Client: A loop of my target, a GIY-YIG nuclease family protein from Mycobacteroides abscessus, presents a phenylalanine that several binder side chains gather around.

The target sequence is: MSSKGEKRLRSLINQSLRYHTLDDFPGFCYFALLPDGCIKIGYSNTEPLVKSRMKSLSRQYSAPVIPLAVIKGGFVAEAYMHQRFEEYRLPGDGERFTYSAEMAEYIASVQ

My starting 90-residue minibinder is: MNKNLTKKEKDKEIEKIVEEFLKELSKKIGDGQDKKIKKIARRMLKALLKNGDKEMIIKVLGEEAKEAKKNKDPVKFFFTKNILDFLKKQ

In silico complex, binder last:
């Protein structure tokens, strides 16, 4: 049940976010397939830096790292994706996830 | 927020809370990295604190974050969730 005060707060939230989409936030979020089959969800300031990051990761793993998806929205997108796929997060550095069917469906939807 | 504060005292408390939030947010997104994120977050939290008490704000933010997740709205989710998590710690 929503009060008049709650409706006002909801309106203020929506007003604060008016006209903002992921495209309005600088940077990129990437989903990278690691050689062990896990997904790394990471951030990069620019699209060319995503390519550089894949190269660096490939050297680290001594094997190809494949960018499956790159979306706009930088930190905002990355934070959302980490939370959305939180149940698949692996122990360790906090940026690696099990490659779930849910994640595969999402990646396919943004290609 | 204390119910018996003068307007001036309330405004001062609001600014204190907002600055604490922005300090914590900066740690997550990198100091000086995205002025737009901080500008929006500052505006939203300040407006909420001026127009509601903490319990009502937490309730509404929780509902809006859940709705944003359901509707796959990353921007709304990011801002509502971050403010919500901060206020719950206070």

Consultant: That is the target's Phe25, met by the binder's second and fourth helices. To one side lies a target helix bearing Leu9, Ile13 and Leu17; to the other, one bearing Phe75, Val76 and Tyr80. All structures and outcomes here are computed, with each replacement's effect inferred from a modelled interface rather than measured. Each mutant is compared with the template, the best design so far.

Client: What does methionine in place of the binder's Val75 do?

Consultant: The mutant ranks lower, so the starting design remains the template. Both side chains touch the target's His20, Thr21, Leu22 and Phe25. Methionine is longer and more flexible yet finds no new partner, which suggests that compact valine already fills this spot.

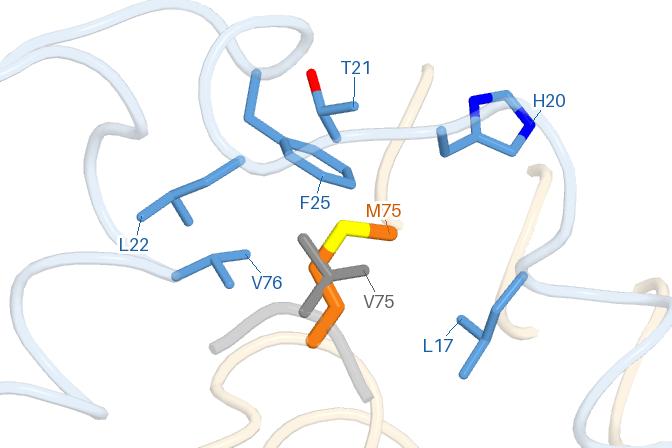
Methionine in place of Val75 near the target's His20, Leu22 and Phe25, with the old side chain gray, the new one orange and target residues blue. Dashes in these pictures mark polar contacts in a single prediction; the discussion ignores those that don't recur across predictions.

Client: And leucine in place of Lys69, in the third helix?

Consultant: It outperforms the template in silico and takes over that role. Lysine only grazes the target's Gln83, whereas leucine rests against Tyr80, Gln83 and Arg84. It probably helps by covering the aromatic ring and removing a positive charge near the arginine.

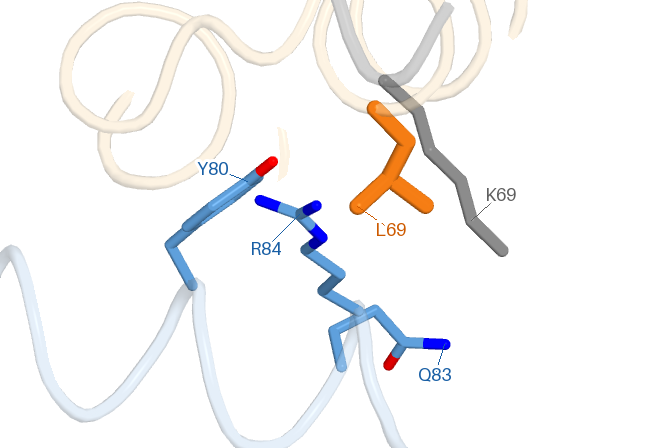
Leucine in place of Lys69, with the target's Tyr80, Gln83 and Arg84.

Client: What about valine in place of Ile29 together with leucine in place of Lys36?

Consultant: The pair is predicted to strengthen binding, and both are carried forward. Valine, in the first helix, keeps isoleucine's contact with the target's Phe75. Leucine, in the second, retains lysine's contact with Phe25 and also lies against His20 and Asp24. Better coverage of that loop is a plausible reason, but neither replacement can be credited alone.

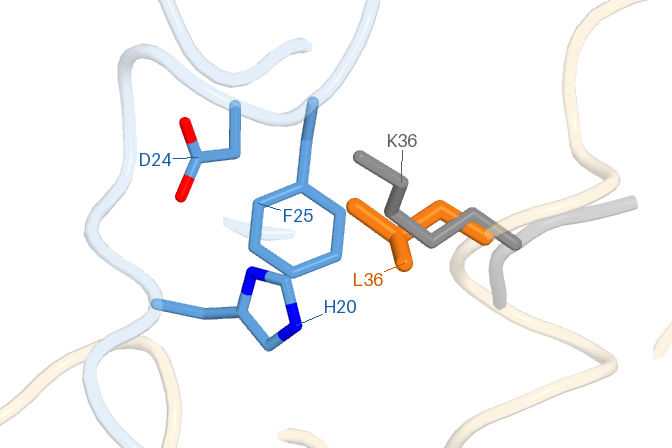
Leucine in place of Lys36, with the target's His20, Asp24 and Phe25.

Client: Suppose we put tyrosine in place of Met44 and leucine in place of Phe79?

Consultant: That mutant ranks far lower and is dropped. Tyrosine meets the same target residues as methionine: Ile13, Ser16 and Leu17. Leucine keeps Leu17 but loses Phe25, and the binder's Arg43 loses its hydrogen bond to the target's Ser16 backbone. A rigid ring may crowd the helix, or the lost aromatic pairing may leave a gap; either or both could be responsible.

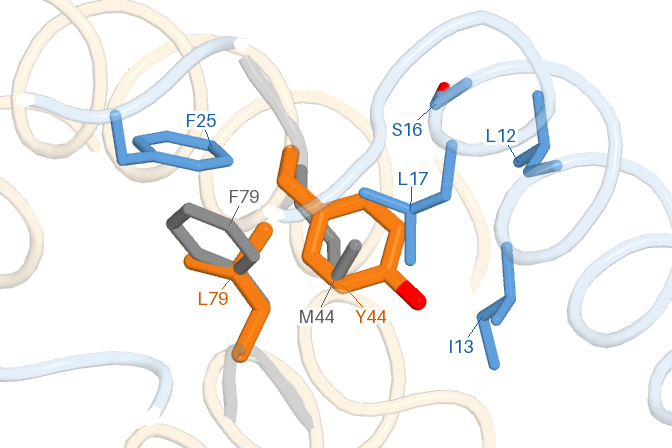
Tyrosine in place of Met44 and leucine in place of Phe79, with the target's Ile13, Ser16, Leu17 and Phe25.

Client: How does aspartate in place of Glu63 fare?

Consultant: It ranks about level, and the template stands. Glutamate forms a salt bridge with the target's Arg10 but also sits near the like-charged Glu6. The shorter aspartate makes no lasting target contact, so an attraction and a repulsion may vanish together.

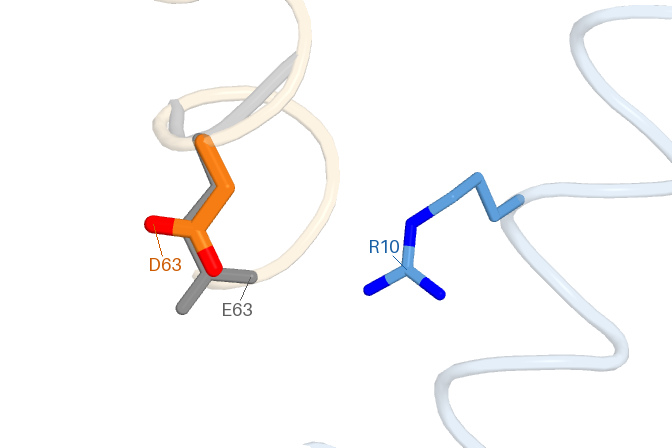
Aspartate in place of Glu63, with the target's Arg10.

Client: And next door, glutamine in place of Glu64?

Consultant: The ranking hardly moves, so glutamate stays. Glutamine still lies against the target's Arg10 and Ile13 but, being neutral, gives up the salt bridge to Arg10. That charge pair seems to contribute little.

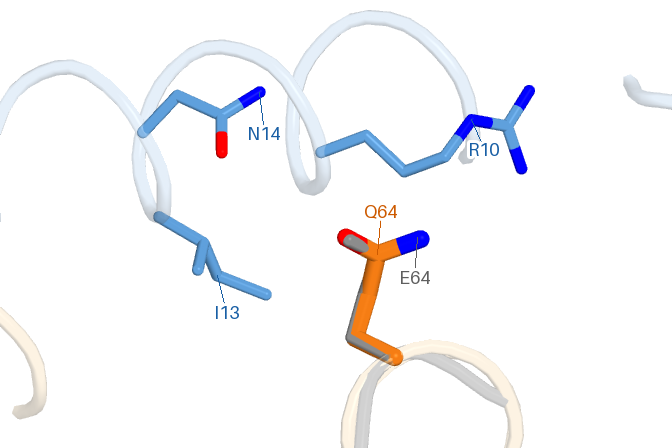
Glutamine in place of Glu64, with the target's Arg10, Ile13 and Asn14.

Client: What happens with isoleucine in place of Lys28, in the first helix?

Consultant: It underperforms in silico and is not kept. Lysine just brushes the target's Phe75, while isoleucine makes fuller contact. Elsewhere, the binder's Val75 loses touch with the target's His20. The contacts give no clear cause, but an added hydrophobic contact evidently need not improve a design.

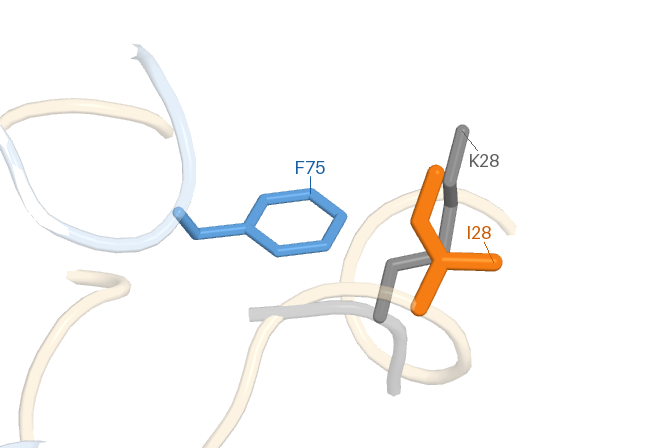
Isoleucine in place of Lys28, with the target's Phe75.

Client: How about lysine back in place of Leu36, with valine in place of Pro74?

Consultant: This combination is predicted to weaken binding, so the template holds. Lysine hydrogen bonds to the target's Asp24 backbone and touches Phe25, but lacks leucine's contact with His20, which the binder's Val75 also loses. Valine at 74 keeps proline's partners, Leu22 and Tyr80, and adds the target's Val76. Thinner loop coverage could be the cost, as could losing a rigid proline early in the fourth helix.

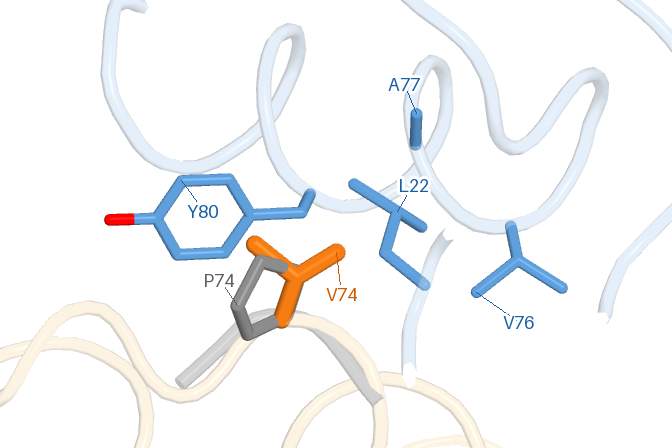
Valine in place of Pro74, with the target's Leu22, Val76 and Tyr80.

Client: And arginine in place of Met56, with glutamine in place of Pro74?

Consultant: The mutant ranks lower and is set aside. Arginine keeps methionine's contacts with the target's Glu6 and Leu9 but loses Gly5, and no salt bridge appears. Glutamine touches Leu22 and Tyr80, as proline does. Both bring polar groups against nonpolar surface, which may be unfavorable, though their effects cannot be separated.

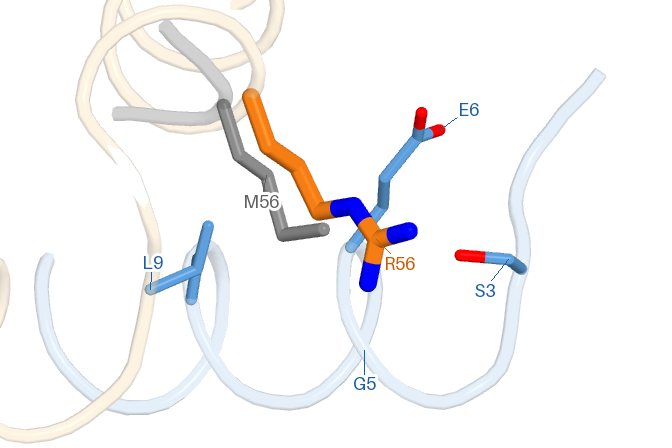
Arginine in place of Met56, with the target's Gly5, Glu6 and Leu9.

Client: What of isoleucine in place of both Val29 and Thr80?

Consultant: Together they underperform the template in silico, and neither is kept. Position 29 touches the target's Phe75 either way, and Ile80 presses on the target's Ile13, which threonine only skims. Meanwhile the binder's Gln33, Val60 and Glu64 lose contact with Pro26, Arg10 and Ile13, respectively. The extra bulk may shift how the binder sits.

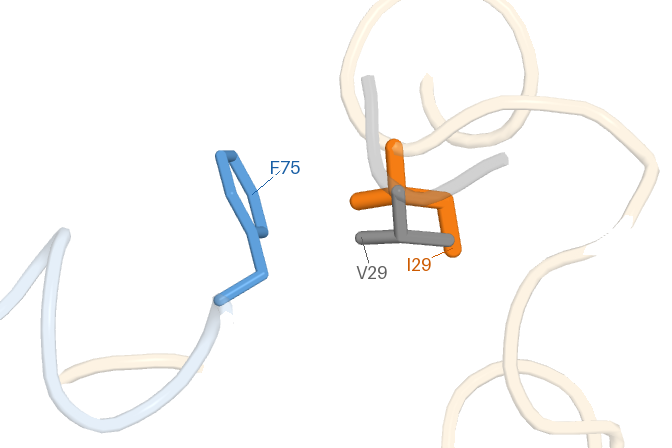
Isoleucine in place of Val29, with the target's Phe75.

Client: Does reversing a charge matter, with lysine in place of Glu64?

Consultant: Predicted binding is essentially unchanged, and so is the template. Lysine keeps the contacts with the target's Arg10 and Ile13, trading the salt bridge for a hydrogen bond to Asn14. As with glutamine, negative charge appears dispensable here.

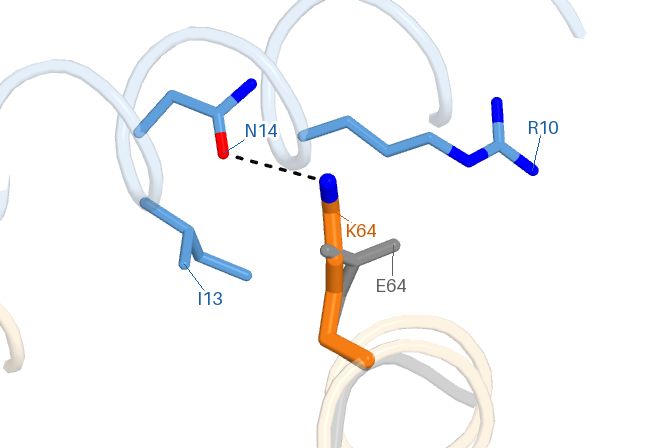
Lysine in place of Glu64, with the target's Arg10, Ile13 and Asn14.

Client: What about alanine in place of Ile57?

Consultant: It ties with the template, which stays. Either side chain is only marginally in touch with the target's Leu9, so trimming this third-helix position probably removes little from the interface.

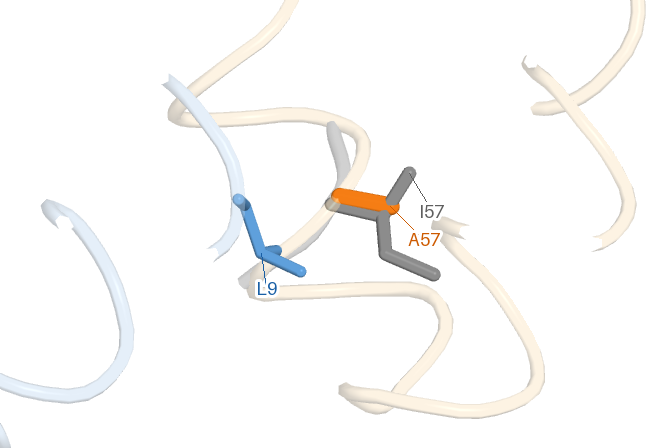
Alanine in place of Ile57, with the target's Leu9.

Client: And histidine in place of Gln33, in the loop before the second helix?

Consultant: There is no real difference in rank, and glutamine remains. Both rest on the target's Pro26, so the ring seems to offer nothing beyond what the amide side chain provides.

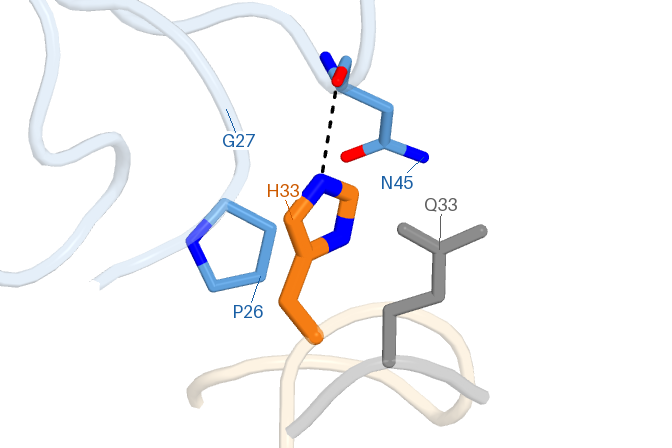
Histidine in place of Gln33, with the target's Pro26, Gly27 and Asn45.

Client: What comes of aspartate in place of Glu64?

Consultant: The two perform alike in silico, so the template is retained. Though shorter, aspartate preserves the salt bridge to the target's Arg10 and the contact with Ile13. Acidic, neutral and basic side chains all appear acceptable here.

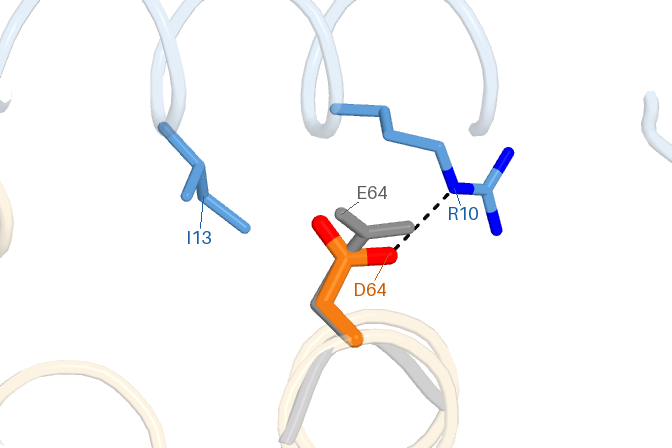
Aspartate in place of Glu64, with the target's Arg10 and Ile13.

Client: And isoleucine in place of Leu61?

Consultant: This leaves the ranking about where it is, and leucine stays. Both isomers touch the target's Ile13, suggesting that the exact branching matters little to this hydrophobic contact.

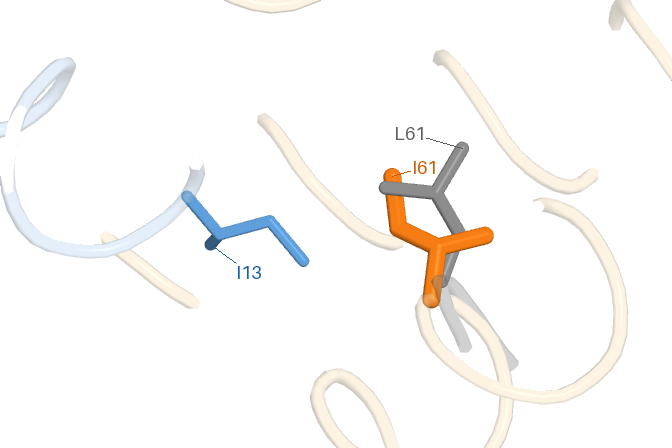
Isoleucine in place of Leu61, with the target's Ile13.

Client: How does tryptophan in place of Phe77 do, in the fourth helix?

Consultant: It ranks higher and becomes the template. Phenylalanine lies against the target's Tyr80 and Gln83; tryptophan keeps both and extends to Ala79. Alanine's small side chain probably leaves room for the broader ring to cover more of that helix.

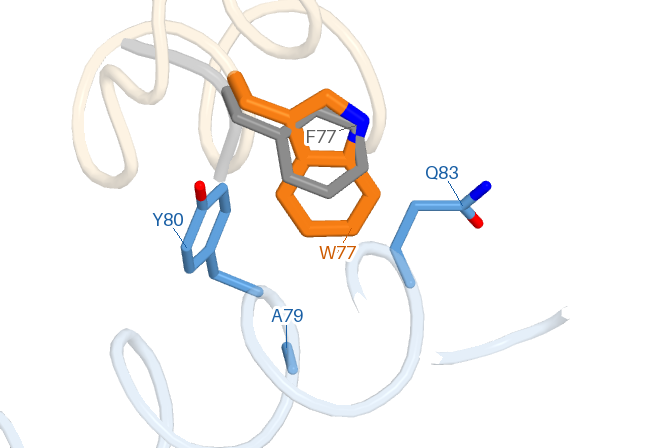
Tryptophan in place of Phe77, with the target's Ala79, Tyr80 and Gln83.

Client: And tyrosine in place of Leu36?

Consultant: It is predicted to bind about as well as the template, so leucine is kept. Tyrosine covers the same target residues, His20, Asp24 and Phe25, and adds a hydrogen bond to His20. The binder's Arg43 also bonds to that histidine, while its Val75 loses contact with it. These changes may offset one another.

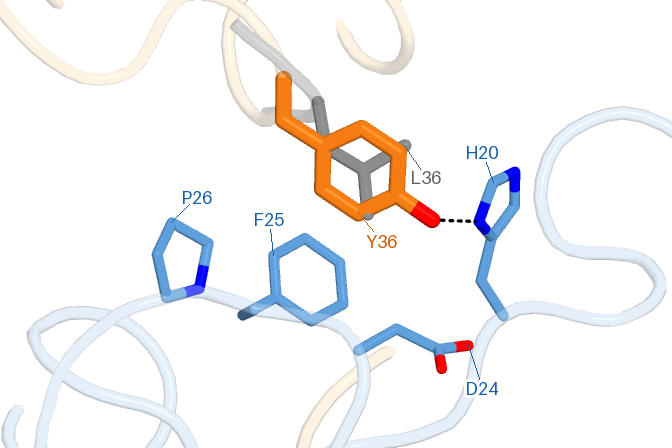
Tyrosine in place of Leu36, with the target's His20, Asp24 and Phe25.

Client: Which design is best overall?

Consultant: The one carrying Val29, Leu36, Leu69 and Trp77. It ranks far higher than the starting design, and its interface is predicted with confidence.

Its sequence is: MNKNLTKKEKDKEIEKIVEEFLKELSKKVGDGQDKLIKKIARRMLKALLKNGDKEMIIKVLGEEAKEALKNKDPVKWFFTKNILDFLKKQ

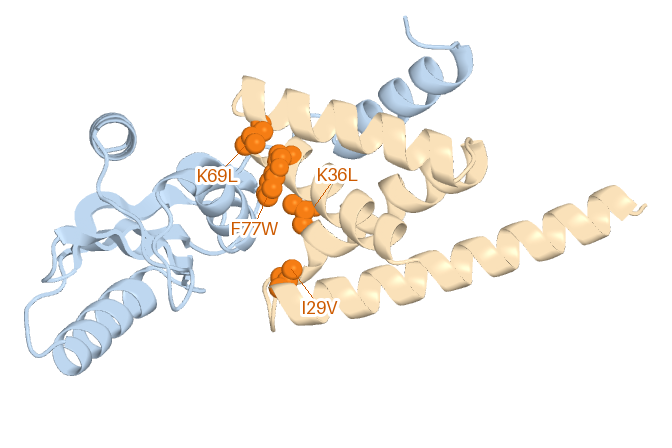
The whole final complex, with the target pale blue, the binder pale orange and side chains that differ from the start as orange spheres.

Client: So what does this target want from a binder?

Consultant: The predictions favor well-fitted nonpolar coverage of three surfaces. Along the target's Ala79, Tyr80 and Gln83, they favor leucine at binder position 69 and tryptophan at 77, each supported by a single replacement. Around the loop holding the target's Phe25, they favor compact valine at 75 and leucine or tyrosine at 36, alongside the binder's Ile37, Ile40 and Phe79. Against the target's Leu9, Ile13 and Leu17, the best design keeps Met44, Leu48, Met56, Val60 and Leu61, the last interchangeable with isoleucine.

Binder positions 33, 57, 63 and 64 tolerate the replacements tried, and individual salt bridges to the target's Arg10 look optional. The predictions argue against methionine at 75, isoleucine at 28, and especially tyrosine at 44 combined with leucine at 79. On the evidence of paired replacements only, they also favor keeping the binder's Val29, Met56, Pro74 and Thr80. Added bulk is best placed where the target appears to leave room for it, as beside its Ala79.